# Designing a nanobody against SdhE

The target is the bacterial FAD assembly factor SdhE.

Target sequence: MTTEAELNRLKWQCRRGMLELDLFLQNFLEGSYNKLPQKDQGLFAELLSNTDQDLYAWLTGQEEPSNEAFKRMVKLIRQQPKTIF

Starting nanobody, numbered sequentially along the chain: EVQLQASGGGFVQPGGSLRLSCAASGSLSSLLAVGWFRQAPGKEREFVSAITIFFDPRSYYADSVKGRFTISRDNSKNTVYLQMNSLRAEDTATYYCAPLNLGSILGGYDYWGQGTQVTVSS

Structure prediction before any mutation:
Amino acid sequence: MTTEAELNRLKWQCRRGMLELDLFLQNFLEGSYNKLPQKDQGLFAELLSNTDQDLYAWLTGQEEPSNEAFKRMVKLIRQQPKTIF
Amino acid sequence: EVQLQASGGGFVQPGGSLRLSCAASGSLSSLLAVGWFRQAPGKEREFVSAITIFFDPRSYYADSVKGRFTISRDNSKNTVYLQMNSLRAEDTATYYCAPLNLGSILGGYDYWGQGTQVTVSS
Repeated sequence: MTTEAELNRLKWQCRRGMLELDLFLQNFLEGSYNKLPQKDQGLFAELLSNTDQDLYAWLTGQEEPSNEAFKRMVKLIRQQPKTIF
Repeated sequence: EVQLQASGGGFVQPGGSLRLSCAASGSLSSLLAVGWFRQAPGKEREFVSAITIFFDPRSYYADSVKGRFTISRDNSKNTVYLQMNSLRAEDTATYYCAPLNLGSILGGYDYWGQGTQVTVSS
């Protein structure tokens, strides 16, 4: 269950200062995160601990994570609706 | 779908200022972000600046324009602005504004509109 404090922490963690990352991560947090099972919500939070370089390479499709759980989470983020509305 | 129209270009001397406008045909609030791009003759189109719309506003700038250009929005006028100060000859280009969606980042947007010409010359 995601509290207001946890959601605020995630919002801060999704602000990476790179336009592409900020759009991928904030769009997913706003539009898809709440619909995930708790296990996958935790996985998303864990994914955010990776470096900006890794996240950028993964989300733009330049590389895949070696971690299979992260590979699945990155796929979900890349396949999210291209615009929320 | 929202269409964006850039305007406000012109001729200016080095060190001068211009303010470009990017007016939306529909609701600006339906977009994730709006970006400014520019293309000089014989050069590839390059990113200039962006501002997020749907989320809390946050501004982004190419290194070449940081400290000189300021992006802003006016929700009441459905418009994004690019204030360009301390203009240099290398800022000469056609300037375009475009919606930034996840698709435009991943695959590019095929249509950019007409743009507005900025010419910085003595």

All structures and outcomes here are computed predictions, untested by experiment.

## The CDR3 loop

The first step combines L102G, G103F and I105Y, and it compromises predicted affinity. In the starting binder, Leu102 nestles among the target's Leu23, Phe24, Asn27, Gln80 and Lys82, with a backbone hydrogen bond to Lys82, while Ile105 rests against the target's Glu20 and Leu23. The variant cannot be placed reliably. Losing the leucine side chain and adding two rings nearby could both contribute.

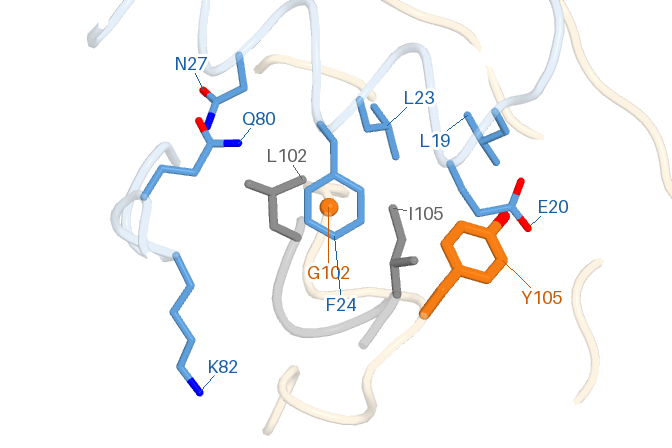
L102G and I105Y near the target's Glu20, Leu23, Phe24 and Lys82, with old side chains gray, new ones orange and target residues blue. Throughout, dashed lines are the polar contacts of just the one model drawn; the text follows the consensus of the predictions, so the two can differ.

As a result of L102G with L106G, predicted affinity decreases. The binder's Leu102 and Leu106 both lean on the target's Phe24, and glycine has no side chain to cover that ring. No dependable binding mode emerges, so we keep the starting design.

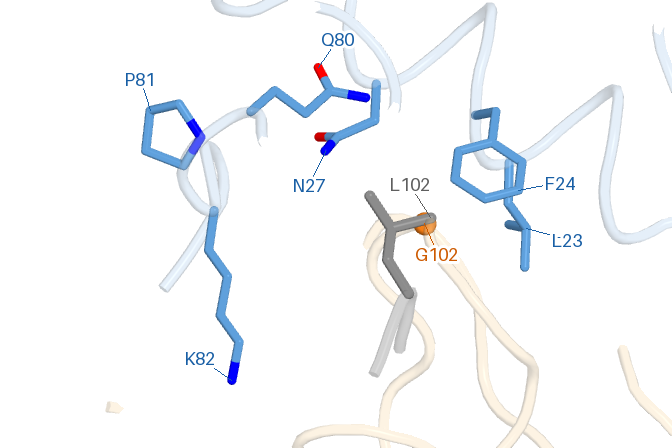
L102G beside the target's Leu23, Phe24, Asn27 and Lys82.

## CDR2 and the neighbouring loops

Built into the starting design, A33G, F54I and N101L tighten predicted binding. The changed residues themselves touch less. Phe54 lay against the target's Glu30, Ile84 and Phe85, whereas Ile54 only grazes Glu30. Gly33 loses a faint contact with the target's Leu23, and position 101 trades Thr83 for a light touch on that leucine.

The gains are elsewhere: the binder's Phe55 reaches the target's Lys11, Asp56 meets Arg15, and Leu100 settles against Leu23, although a few other contacts lapse. I read this as a favorable reseating of the binder, attributable to no single change. All three carry forward.

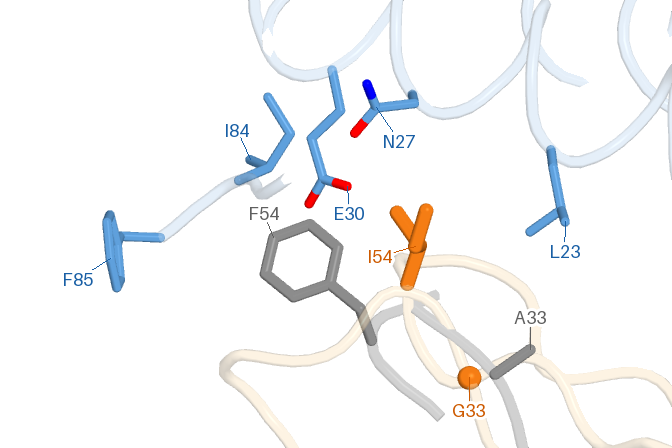
F54I and A33G with the target's Leu23, Glu30, Ile84 and Phe85.

After R58T, L102M and I105A, the binder is expected to bind more loosely. Removing its Arg58 should relieve repulsion from the target's Arg15, though the two also make contact. Meanwhile, alanine shortens the side chain covering the target's Leu19 and Glu20, and flexible methionine replaces the leucine against Leu23 and Phe24. The complex is too uncertain to separate these effects.

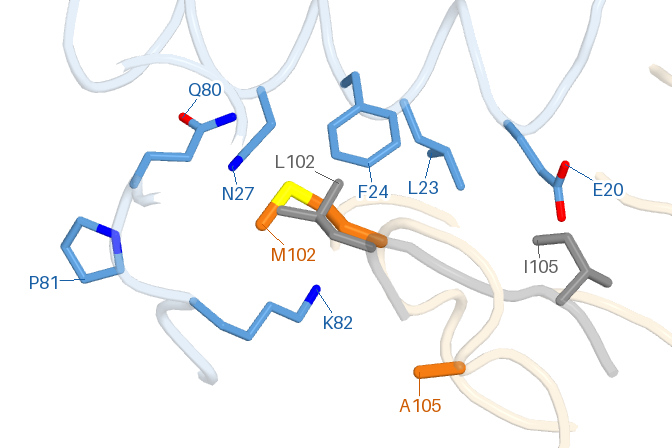
L102M and I105A facing the target's Glu20, Leu23, Phe24 and Lys82.

The F55I and G103R pair compromises predicted affinity. The binder's Phe55 spreads across the target's Lys11, Gln26, Leu29 and Glu30, and isoleucine may be too short to do the same. Arginine also puts bulk and charge where Gly103 skims the target's Phe24. The variant finds no convincing position.

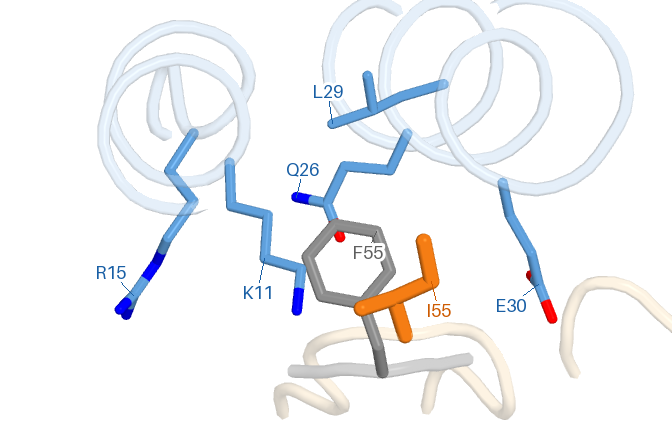
F55I among the target's Lys11, Gln26, Leu29 and Glu30.

With L32A and F55M, predicted affinity decreases. Alanine trims the binder's Leu32, which rests on the target's Asn27. Methionine keeps position 55 hydrophobic but lacks a flat ring to lay against the target's Gln26 and Glu30. Either could matter, and the new contacts are unresolved.

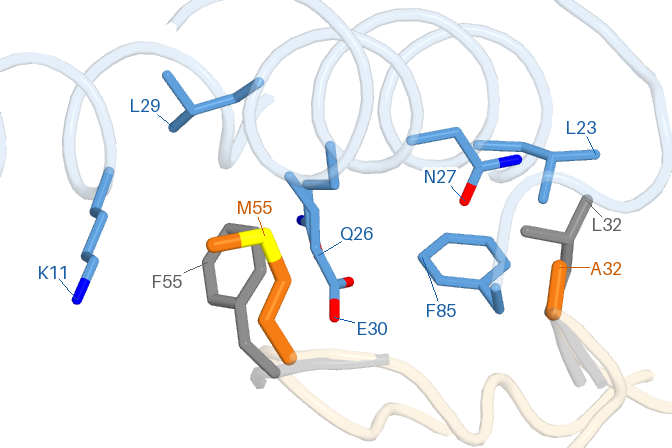
F55M and L32A near the target's Lys11, Gln26, Asn27 and Glu30.

Introduced into the best design so far, G33A and D56G greatly loosen predicted binding, leaving no trustworthy pose. The binder's Gly33 has no steady contact with the target, but its Asp56 forms a salt bridge with the target's Arg15. Losing that charge pair is the readier explanation, although restoring Ala33 may also disturb the fit.

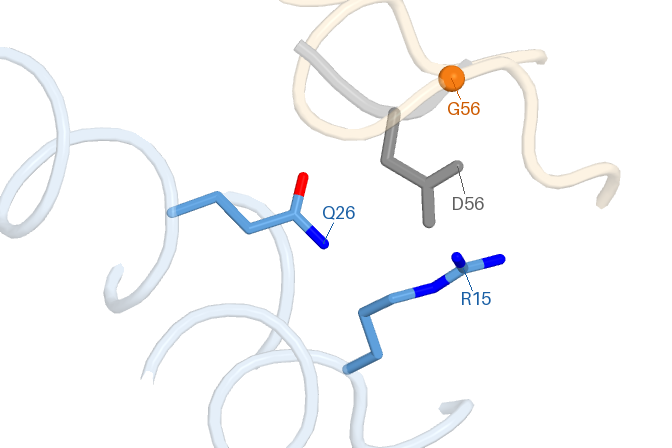
D56G beside the target's Arg15 and Gln26.

## Around binder positions 55 and 102

After L102V and L106G, the binder is predicted to bind more tightly. Val102 keeps the leucine's contacts with the target's Leu23, Phe24, Gln80 and Lys82, and recovers both the Asn27 contact and the backbone hydrogen bond to Lys82 seen at the start. The binder's Leu106 had already drifted off the target, so glycine there sacrifices no steady contact. In CDR2, Ile54 gains the target's Phe85, and Phe55 exchanges Lys11 for Asn27.

Valine, shorter and branched close to the backbone, may let the loop sit closer while still filling the site. The earlier pairing of L106G with Gly102 fared worse, which fits a need for some side chain here, though the background differed. Both changes are kept.

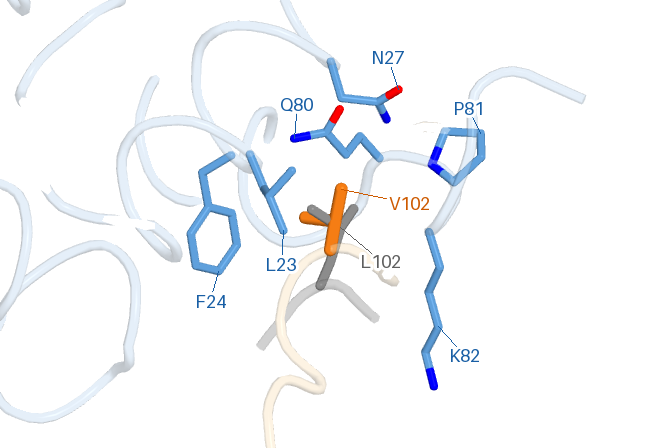
L102V among the target's Leu23, Phe24, Asn27, Gln80 and Lys82.

The F55I and L101G changes severely compromise predicted affinity. The binder's Phe55 now lies against the target's Gln26, Asn27, Glu30 and Ile84, while Leu101 only brushes Leu23 and Lys82. Losing the ring is again a plausible cost, and another glycine may slacken CDR3. The binding mode becomes uncertain.

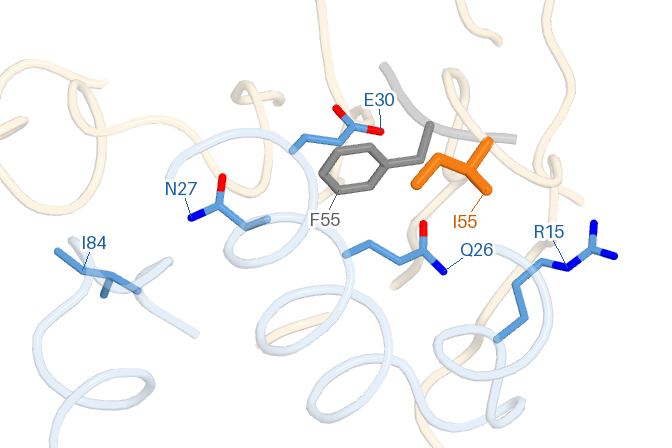
F55I facing the target's Gln26, Asn27, Glu30 and Ile84.

As a result of I54F, F55I and D56S, predicted affinity falls sharply. The binder's ring effectively moves from position 55 to 54, where isoleucine was touching the target's Phe85, and serine cannot supply the salt bridge to Arg15. With no reliable complex to inspect, I can only infer that a ring next door does not offset these losses.

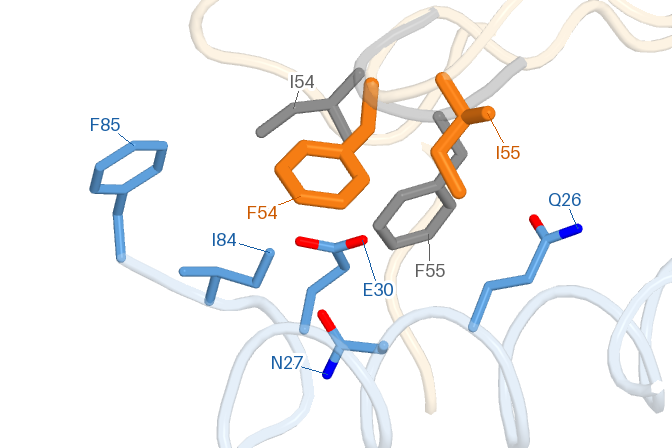
F55I and I54F, laid onto the earlier design's pose, near the target's Gln26, Glu30, Ile84 and Phe85.

Placed in the best design so far, D56N, P57W and V102L markedly loosen predicted binding. Asparagine keeps the size of the binder's Asp56 but removes the charge that pairs with the target's Arg15. Pro57 has no steady target contact, yet may shape CDR2, and leucine lengthens the side chain against the target's Leu23 and Phe24. The variant cannot be positioned with confidence.

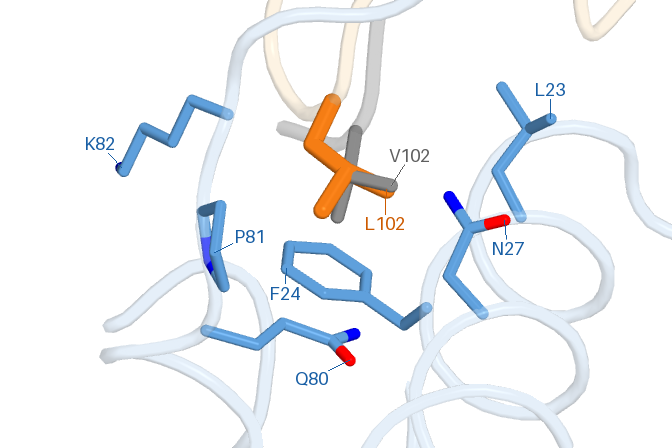
V102L next to the target's Leu23, Phe24, Gln80 and Lys82.

After L32M, D56S and G103N, the binder is expected to bind much more loosely, and its placement is unclear. Its Leu32 had been touching the target's Thr83, and Gly103 passed lightly over Glu20 and Phe24, where asparagine might crowd. This is also another variant that fares badly without a negative charge opposite the target's Arg15.

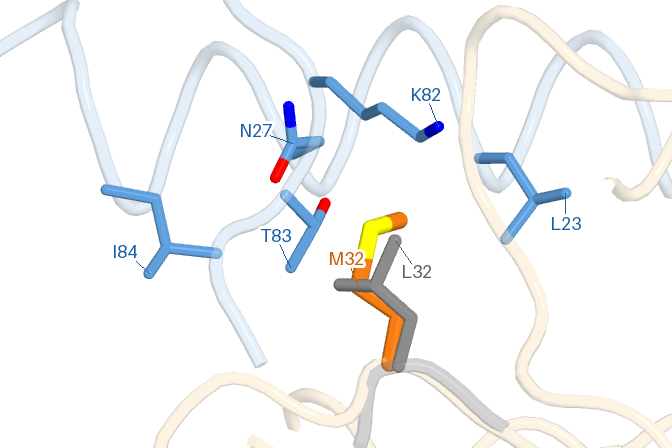
L32M near the target's Asn27, Thr83 and Ile84.

The F55G and L101A changes compromise predicted affinity. Here we can see the result: of the target's Gln26, Asn27, Glu30 and Ile84, all met by the binder's Phe55, Gly55 only grazes Gln26 and Glu30. Its neighbour Ile54 leaves the target's Phe85 for Asn27 and Glu30, apparently an incomplete substitute. Ala101 retains a faint touch on the target's Leu23, so the missing ring is the likelier cause.

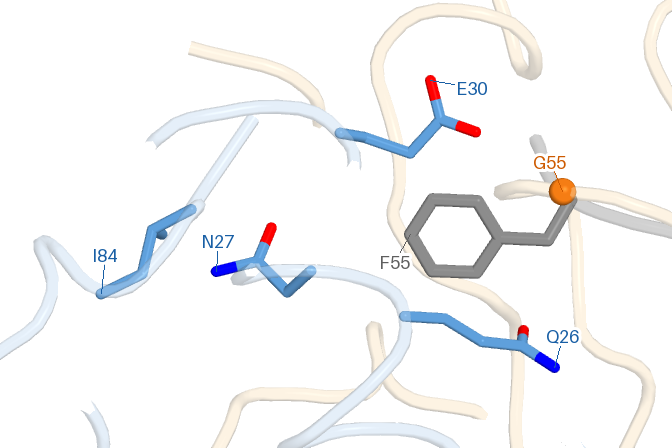
F55G with the target's Gln26, Asn27, Glu30 and Ile84.

With V102L and G103A, predicted affinity drops steeply. Each adds just one carbon where CDR3 passes the target's Phe24, and Val102 was holding the backbone hydrogen bond to the target's Lys82. No credible pose remains. Leucine was tolerated at 102 earlier, so I suspect the alanine, or the combination in this altered loop.

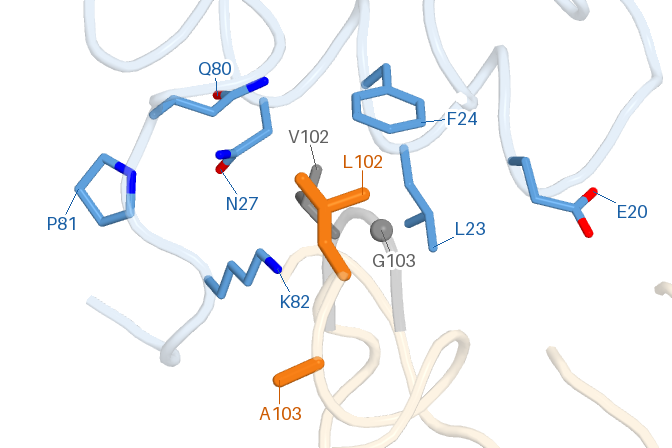
V102L and G103A beside the target's Glu20, Leu23, Phe24 and Lys82.

## CDR2, CDR3 and their flanks

Engineered into the best design so far, I53N and D56E greatly tighten predicted binding. Glu56 preserves the salt bridge to the target's Arg15, while position 53 makes no steady target contact before or after. The binder's Ile54 moves from the target's Phe85 to Gln26 and Glu30, and Phe55 returns from Asn27 to Lys11.

Glutamate's extra reach may let CDR2 shift while keeping the charge pair, and Asn53 may affect the loop's shape. The contacts alone do not explain so large a gain. Both changes carry forward.

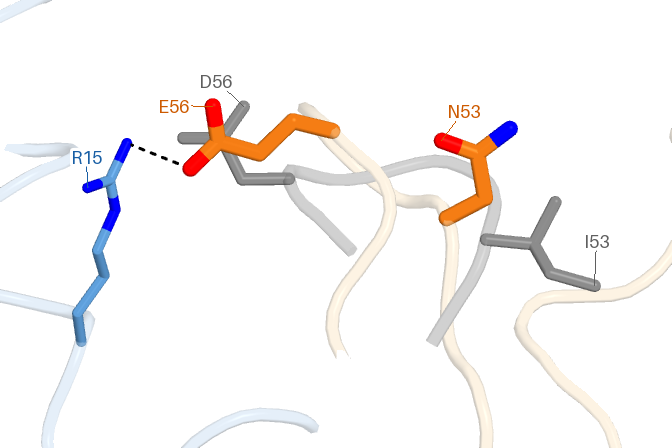
D56E and I53N with the target's Arg15.

After L100G and G103P, the binder is predicted to bind far more loosely. Its Leu100 covers the target's Leu19 and Leu23, a hydrophobic contact that glycine cannot make. Proline also restricts the backbone where Gly103 skirts the target's Glu20 and Phe24. The prediction settles on no firm arrangement, and either change could be responsible.

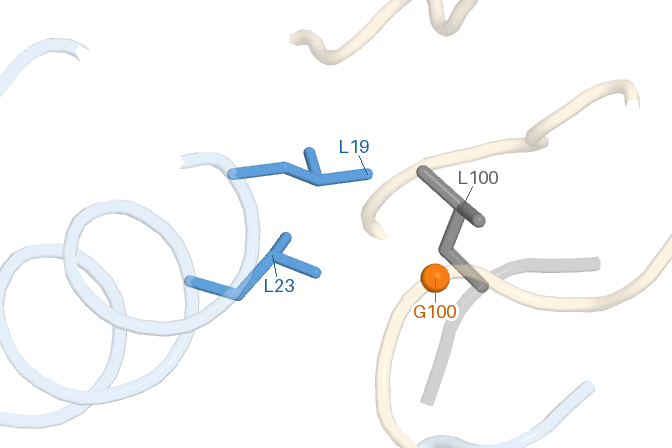
L100G facing the target's Leu19 and Leu23.

The I54F, V102L and I105Y changes strongly compromise predicted affinity. All three larger side chains still reach the target. Phe54 keeps the target's Leu23 and Gln26 but swaps Glu30 for Asn27, Leu102 swaps Asn27 for Lys82, and Tyr105 keeps Leu19 and Glu20 but loses Leu23. The binder's Phe55 also lets go of the target's Gln26. Extra bulk may spoil the fit, though these modest shifts do not fully account for the loss.

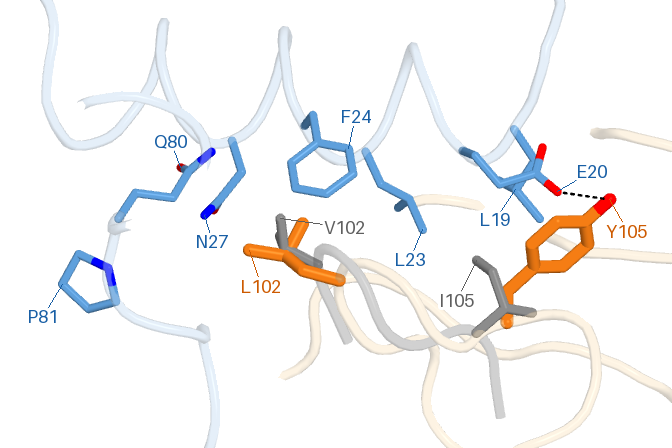
V102L and I105Y against the target's Leu19, Glu20, Leu23 and Phe24.

As a result of T52S, F55Y and P99V, predicted affinity decreases greatly, and the pose becomes unreliable. Tyrosine adds a hydroxyl to the ring lying among the target's Lys11, Gln26, Leu29 and Glu30, perhaps with no room for it. The binder's Thr52 only brushes the target's Leu19 and Leu23, and Pro99 has no steady contact but may brace CDR3. I cannot single out a cause.

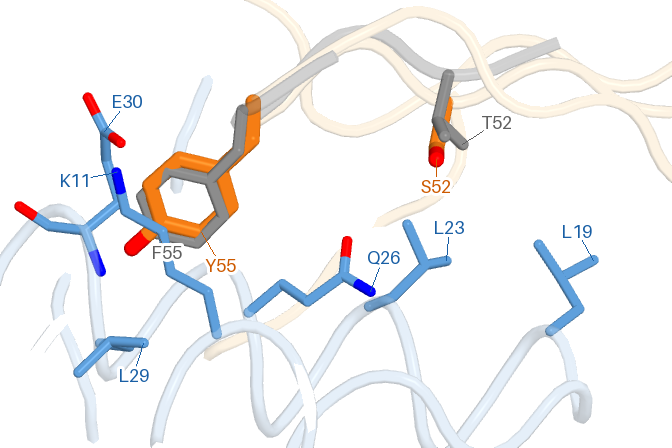
F55Y and T52S near the target's Lys11, Leu23, Gln26 and Glu30.

## The interface as a whole

The best design carries A33G, I53N, F54I, D56E, N101L, L102V and L106G. It is predicted to bind far better than the start, with a confidently modelled interface.

Its sequence: EVQLQASGGGFVQPGGSLRLSCAASGSLSSLLGVGWFRQAPGKEREFVSAITNIFEPRSYYADSVKGRFTISRDNSKNTVYLQMNSLRAEDTATYYCAPLLVGSIGGGYDYWGQGTQVTVSS

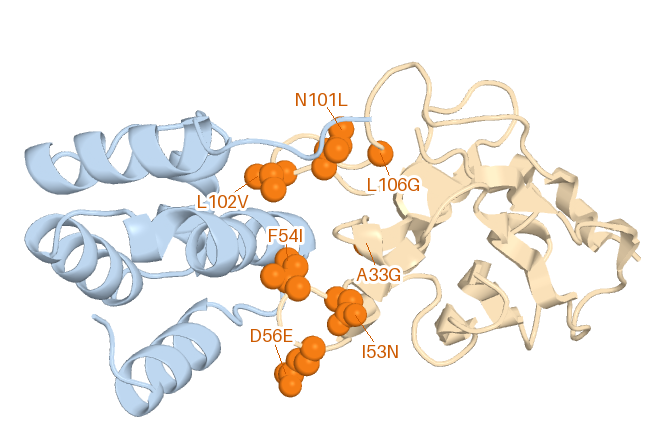
The final complex, with the target pale blue, the binder pale orange and side chains that differ from the start as orange spheres.

The predictions favor hydrophobic cover for the target's helical Leu19, Leu23 and Phe24. The binder's Leu100, Val102 and Ile105 supply much of it, with compact, branched side chains preferred at 102 and 105. Its framework residues Phe47 and Tyr60, along with Ala50 in CDR2, meet the target's Leu19, and Tyr60 hydrogen-bonds to Asp22, though none of these was varied.

In CDR2, the predictions favor isoleucine at 54, phenylalanine at 55 against the target's Lys11, Gln26, Leu29 and Glu30, and an acid at 56 for the target's Arg15, with glutamate in the best design. The binder's Leu32 remains against the target's Asn27.

They disfavor replacing the binder's Phe55 or Gly103, neutralizing position 56, stripping 100 or 102 down to glycine, and adding bulk at 54, 102 and 105 together. Since every step combined changes, these preferences are inferred from patterns across variants.